# Tuning a minibinder against a DUF4157 domain-containing protein

The starting design was a 64-residue minibinder with an N-terminal loop and three helices, set against a DUF4157 domain-containing protein from a Bacteroidales bacterium.

Target sequence: MPCGKKRIYFEGVRVFVWNFGMFKKGAAMAVPRIGIFVGKNGISDQDLLKHEFGHILQYKKWGARKFWFKIAFVSVKSFRKEKKSASFRHYNTWTEWSANRLAYNYFNKPNDWNFRDYPILPKSFGKMSVPKFEKCPLLFVKKWIDC

Starting design: FHFRFADDPRSARRAFRALIRAVRRADGLSPRTRRLVERALRLQFRFLLGDDDDDFARALAEFD

Predicted complex (target, then binder):
Amino acid sequence: MPCGKKRIYFEGVRVFVWNFGMFKKGAAMAVPRIGIFVGKNGISDQDLLKHEFGHILQYKKWGARKFWFKIAFVSVKSFRKEKKSASFRHYNTWTEWSANRLAYNYFNKPNDWNFRDYPILPKSFGKMSVPKFEKCPLLFVKKWIDC
Amino acid sequence: FHFRFADDPRSARRAFRALIRAVRRADGLSPRTRRLVERALRLQFRFLLGDDDDDFARALAEFD
């Protein structure tokens, strides 16, 4: 009987399977330099794992300062807004479709990518109706599409 | 971040405490990086749980 658990990895990033609290309810989170955190149902959800890995790619692309105090805060603010508004979709926020887009390209543009649930472009390219800010701040790129 | 949970502050606080513990146990982090990640997680969960705009303003000030 092993005293420790076998470690699980996704593309070299450690995956923590935490079947409690919000993770039991389907939440997932990427913490660069530490790992990806999911519940038991998330470990088999490849689309979710690829999305969270996209946030690791953002960390690599823009560094720790921009990730933790720009990208991550935009992402959390977006999530709160989705809970308050039925017409707002979290993945229409630039930090979220940017993560999807980076992952999509990283995995060599898979044929079976679920663009409806994991958009890789702002709403105007994915037939999504989104009321407001979807563009990447110029701080990160010259054009919002280049996120 | 992918969040699918009921509006349940108790489950979010439990996740926060577990995440902080995982950061403290992680190998290969400088003390500066560890403090940065802990601070970032604390501010994010305060904001997630409905804490006021002061936490958001403080997080932005760290880039100025």

The binder's loop placed Phe1 against target Met29, Ala72 and Ser75. Helix 1 crossed target Trp18, Phe20 and Met22, helix 2 ran from target Trp68 toward Arg80, and helix 3 met target Phe69 and Phe73. All structures and binding effects described here were computed, not measured. Each mutant was built on the working design, the best one up to that point.

## The N-terminus and the hydrophobic face

When F1Y, D7E and A15E were modeled together, the complex was greatly destabilized. No reliable pose emerged. Binder Phe1 had anchored the N-terminus, Asp7 had touched target Lys83, and Ala15 had faced target Met22 and Phe23. A charge on that nonpolar patch may have been costly, but the mutations were not separated.

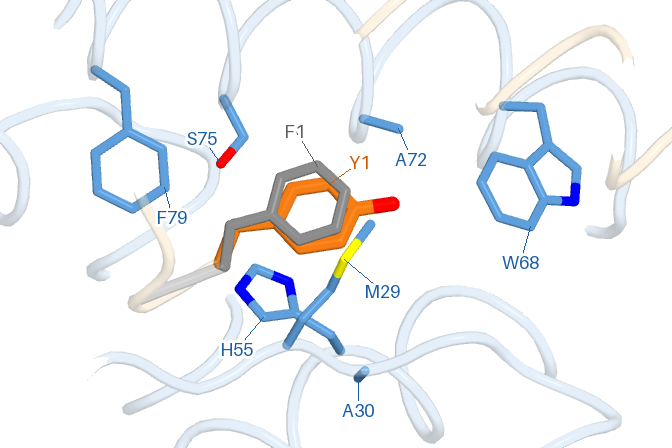
F1Y near target Met29, His55, Ala72 and Ser75, with the old side chain gray, the new one orange and target residues blue. Only one of the repeated predictions is pictured each time, with dashes for its possible hydrogen bonds; the text follows the consensus of the predictions, so the two can differ.

With S11F, predicted affinity fell steeply. Binder Ser11 had touched target Gly21, and the ring added Met22 and Lys25. However, binder Phe1 lost its backbone hydrogen bond to target His90, and binder Leu36 left target Trp68. The extra bulk probably disturbed how the whole binder sat.

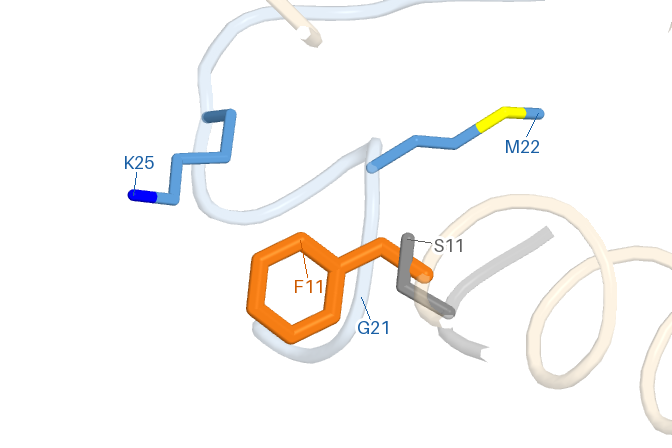
S11F beside target Gly21, Met22 and Lys25.

For L41Y, the computed verdict was much weaker binding. Leu41, on binder helix 2, had nestled against target Met29 and Trp68, and the mutant could not be placed with confidence. A large ring with a polar tip likely fitted this hydrophobic spot poorly.

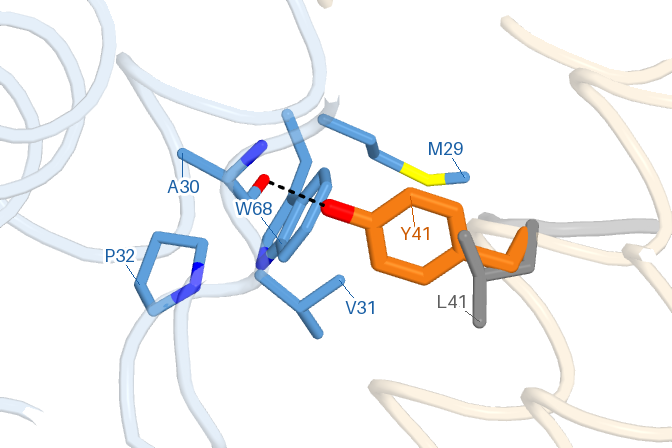
L41Y among target Met29, Val31 and Trp68.

Modeling L29Y, L48F and F63M also destabilized the complex severely. Binder Tyr29 kept target Arg33 and Ile34 and added a hydrogen bond to the Pro32 backbone. But binder Phe48 and Met63 lacked the backbone hydrogen bonds their predecessors made to target Arg80 and Arg65, and binder Phe45 lost target Met22 and Met29. These losses may have outweighed the new bond.

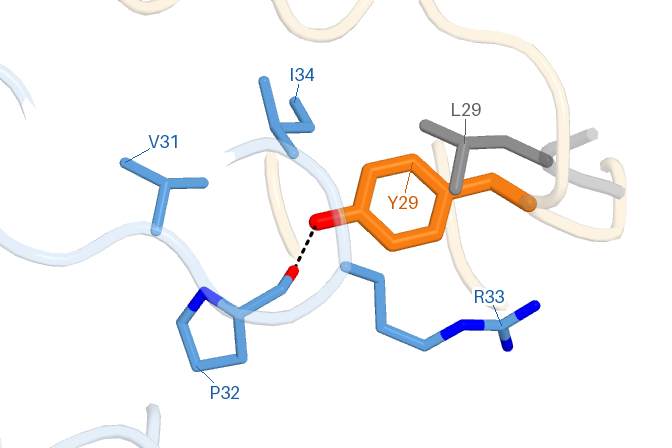
L29Y beside target Pro32, Arg33 and Ile34.

V37T raised the predicted affinity and entered the working design. Binder Val37 had leaned on target Trp68, whereas the similarly sized, more polar threonine only grazed Trp68 and Val31. Binder Leu41 gained contact with target Val31, so the benefit may have come from a small shift in helix 2.

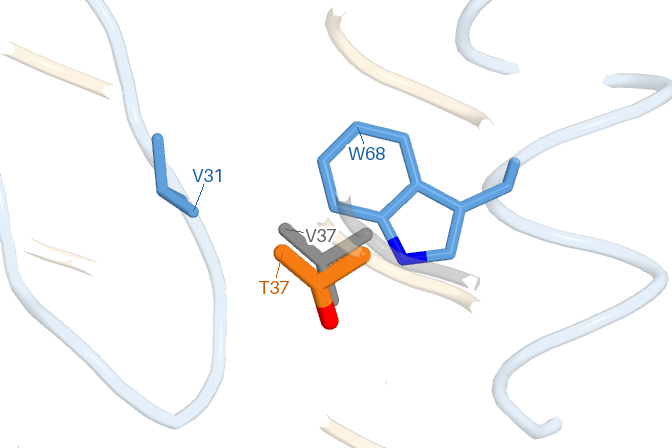
V37T near target Val31 and Trp68.

For L29F, L41I and F47Y, the prediction was a large loss of binding. Binder Phe29 retained target Arg33 and Ile34, and Tyr47 retained target Val76, Lys77 and Arg80. Binder Ile41 lost target Val31, and Leu60 lost target Phe69. Such modest changes did not readily explain the size of the drop.

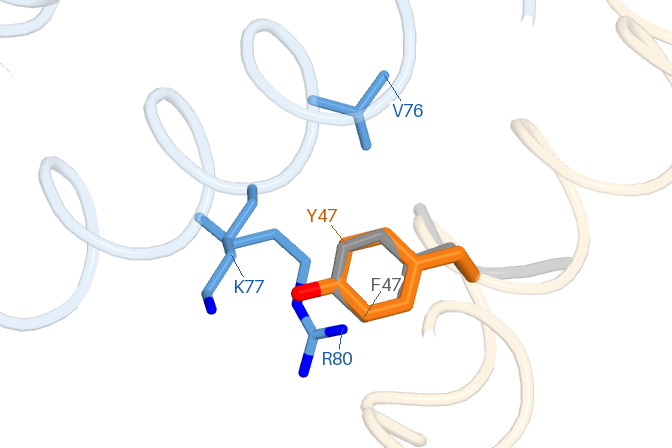
F47Y against target Val76, Lys77 and Arg80.

## The loop and the interface margins

When H2N was modeled, the complex was stabilized, and the mutation was kept. Binder Asn2 preserved the backbone pairing with target Ala28 but gave up histidine's hydrogen bonds to target Glu52 and Tyr91. Meanwhile, binder Phe1 gained target His55 and Phe67. The smaller neighbor perhaps let that ring settle more snugly.

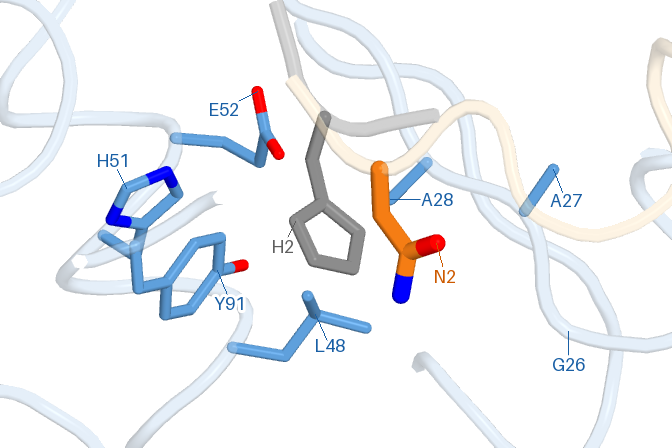
H2N near target Ala28, Glu52 and Tyr91.

F45L, D52E and F63Y left predicted affinity about level and were not kept. Binder Leu45 lost the ring's contacts with target Met22 and Met29, while the longer Glu52 reached target Arg80 and formed a salt bridge with Lys84. Binder Tyr63 stayed on target Phe69. Gains and losses may have canceled.

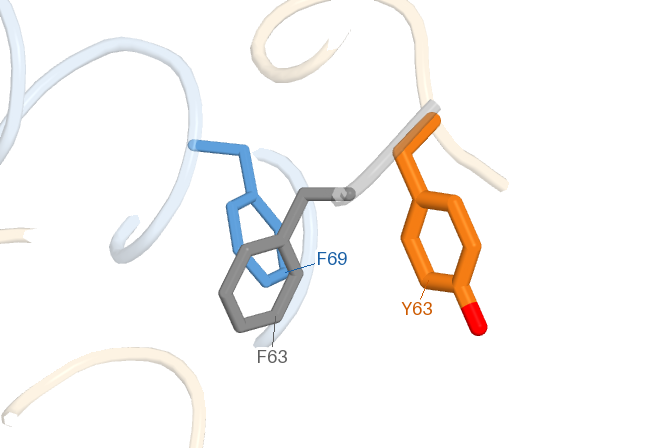
F63Y beside target Phe69, with the old binder laid onto the new pose.

For R4E, computed binding was essentially unchanged, so arginine stayed. Binder Arg4 had only brushed target Phe79, and glutamate was similarly loose near target Met22, Ala27 and Phe79. With no salt bridge made or broken, charge here seemed to matter little.

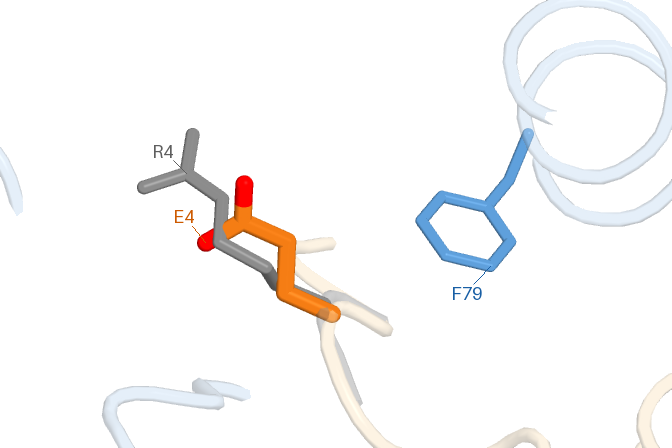
R4E near target Phe79.

Modeled together, A22K, T37V and F56H strongly destabilized the complex. No dependable pose remained. Binder Ala22 had faced target Trp18 and Phe37, an aromatic surface probably inhospitable to lysine. The mutant also reversed the favorable threonine substitution and replaced the ring resting on target Phe73, so the cause was unresolved.

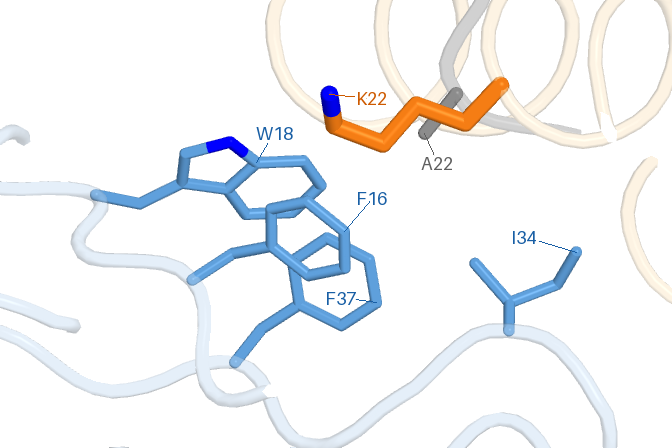
A22K near target Phe16, Trp18, Ile34 and Phe37.

With F3L, R14H and D52E, predicted affinity neither rose nor fell appreciably, and the working design stood. Binder Leu3 kept target Phe79 and traded Met29 and Val76 for Met22. Binder His14 lay on target Phe20 as arginine had. This time, binder Glu52 found no lasting partner.

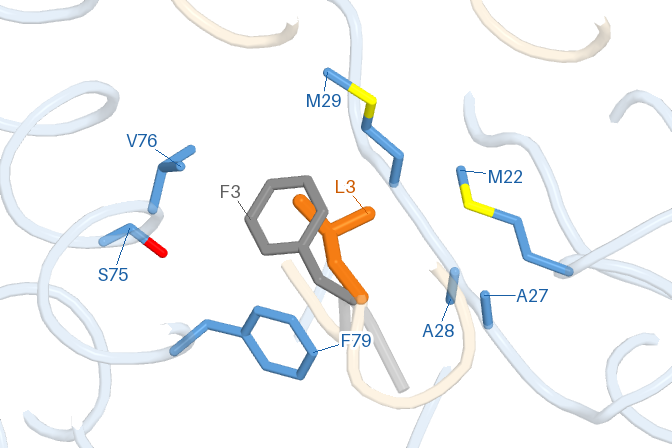
F3L among target Met22, Met29, Val76 and Phe79.

The prediction for D51E was likewise little change, and it was set aside. Binder Asp51, in the loop after helix 2, had skimmed target Arg80. Glutamate preserved the charge but made no consistent contact, as might be expected at the fringe of an interface.

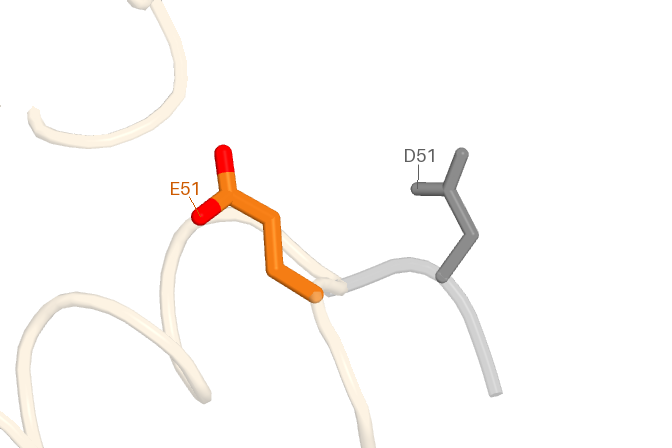
D51E, with the old binder laid onto the new pose and no target residue close enough to draw.

When F3L was modeled alone, the complex was largely unaffected, and phenylalanine remained. Binder Leu3 held target Phe79 while losing Met29 and Val76. A smaller hydrophobic side chain apparently sufficed here.

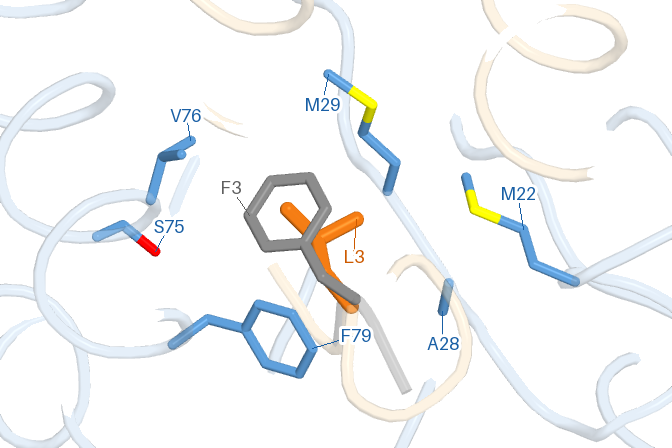
F3L alone, near target Met29, Val76 and Phe79.

## The helices and the charged rim

S11D, A40G and F47E increased predicted affinity, and all were carried forward. Binder Asp11 formed a salt bridge with target Lys25. Binder Glu47 formed one with target Arg80, while retaining the ring's contacts with Val76 and Lys77 and adding Phe73. Binder Gly40 drew back from target Trp68. Pairing acids with basic target residues plausibly helped, although no mutation was tested alone.

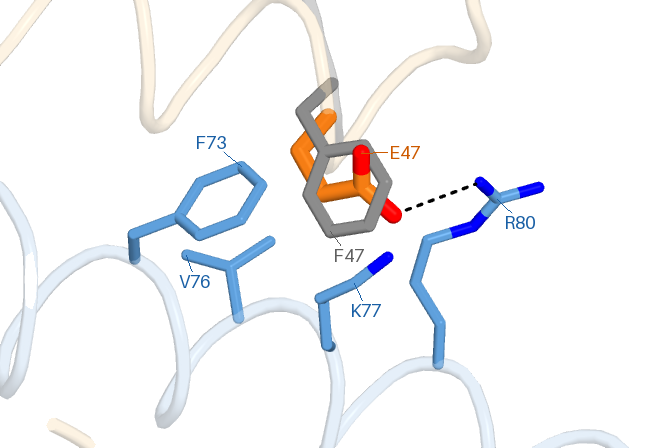
F47E against target Phe73, Val76, Lys77 and Arg80.

For F1Y, F3H and L41F, computed binding was far weaker. Binder Tyr1 lost target Phe67 and Ser75, along with backbone hydrogen bonds to His51, His90 and Glu96. Binder His3 left its hydrophobic partners for target His90, while Phe41 added target Met29. The N-terminus appeared dislodged, though the responsible mutation was uncertain.

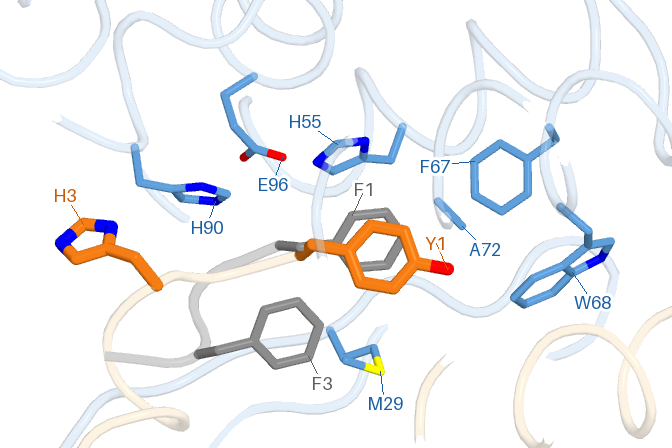
F1Y and F3H near target Met29, His55, Phe67, His90 and Glu96.

When D11Y, R32Q and F45S were modeled, the complex was destabilized. Binder Tyr11 touched target Lys25 but could not form a salt bridge, and Ser45 lost target Met22 and Met29. Binder Gln32 removed a positive charge from beside target Arg65, but any relief was evidently too small.

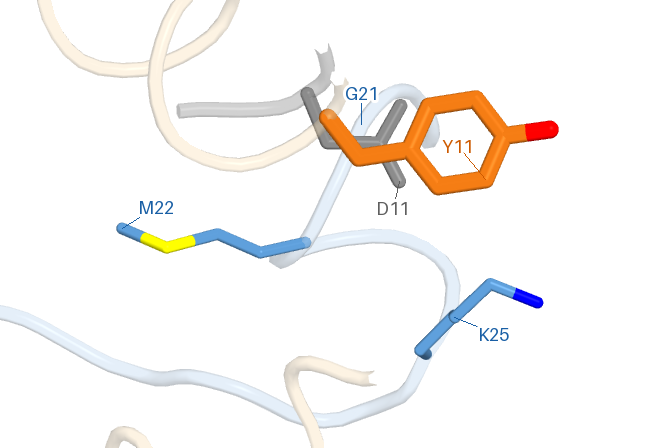
D11Y beside target Gly21, Met22 and Lys25.

R39F left predicted affinity much as it was and was not adopted. Arg39, on binder helix 2, already lay against target Phe69, and phenylalanine did the same. An aromatic ring apparently offered no advantage over arginine's long side chain.

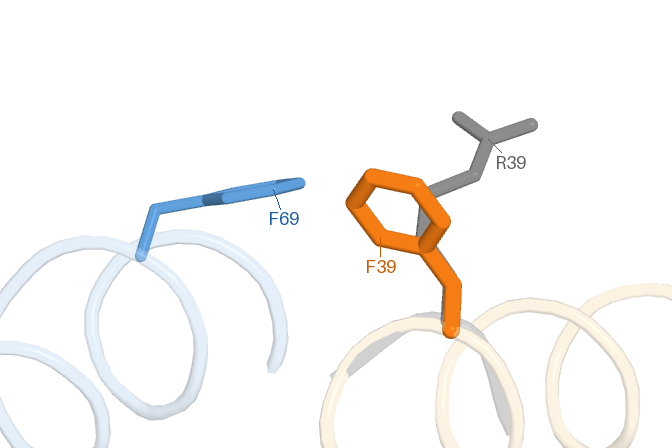
R39F beside target Phe69.

For F5G, A22V and L41I, the computed verdict was stronger binding, and this mutant became the working design. Removing the ring at binder position 5 left only glancing contact, and binder Arg4 took over target Lys25 and Gly26. Binder Val22 kept target Trp18 and exchanged Phe37 for Phe16. Binder Ile41 held target Val31 and Trp68, unlike in its earlier combination. Credit could not be assigned to any one mutation.

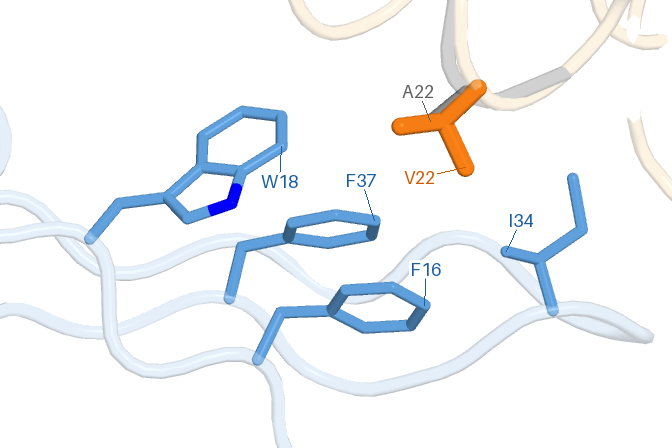
A22V near target Phe16, Trp18, Ile34 and Phe37.

Modeling R4D, A12W and T33D left the complex about as stable as before, so none was kept. Binder Asp4 and Asp33 formed salt bridges with target Lys83 and Arg33, respectively, while Trp12 hardly reached target Met22. Lost contacts, from binder position 4 to target Lys25 and Gly26 and from binder Leu29 to target Ile34, may have offset the new pairs.

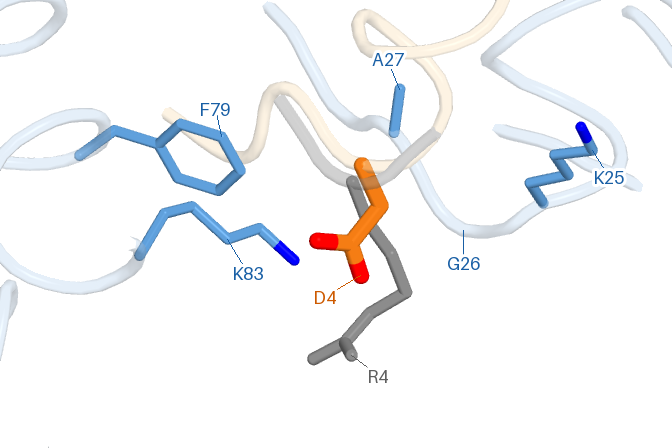
R4D near target Lys25, Gly26 and Lys83.

## The interface as a whole

The best design carried H2N, F5G, S11D, A22V, V37T, A40G, L41I and F47E. It was predicted to bind far better than the starting design, with a confidently modeled interface.

Final design: FNFRGADDPRDARRAFRALIRVVRRADGLSPRTRRLTERGIRLQFRELLGDDDDDFARALAEFD

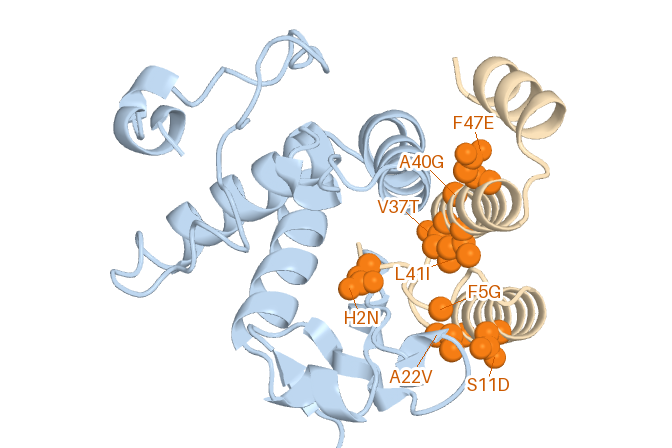
The final complex, with the target pale blue, the binder pale orange and side chains that differ from the start as orange spheres.

The predictions favored a well-seated N-terminus. Binder Phe1 lay against target Met29, His55 and Phe67, with its backbone hydrogen-bonded to polar residues nearby. Asparagine was preferred to histidine at position 2, and position 3 accepted phenylalanine or leucine. Both mutants containing Tyr1 fared badly, although each carried other mutations.

On the hydrophobic face, the models favored compact binder side chains: Ala15 against target Met22 and Phe23, Val22 against Trp18, and Thr37 and Ile41 against Trp68. Leucine also served at position 41. At the rim, they favored a design with binder Asp11 beside target Lys25 and Glu47 beside target Lys77 and Arg80, though added salt bridges elsewhere brought no net gain.

The clearest things to avoid were aromatic residues at binder positions 11 and 41, where even single mutations caused large predicted losses. Charges at positions 15 and 22 and rings at position 29 were also suspect, but appeared only in combinations.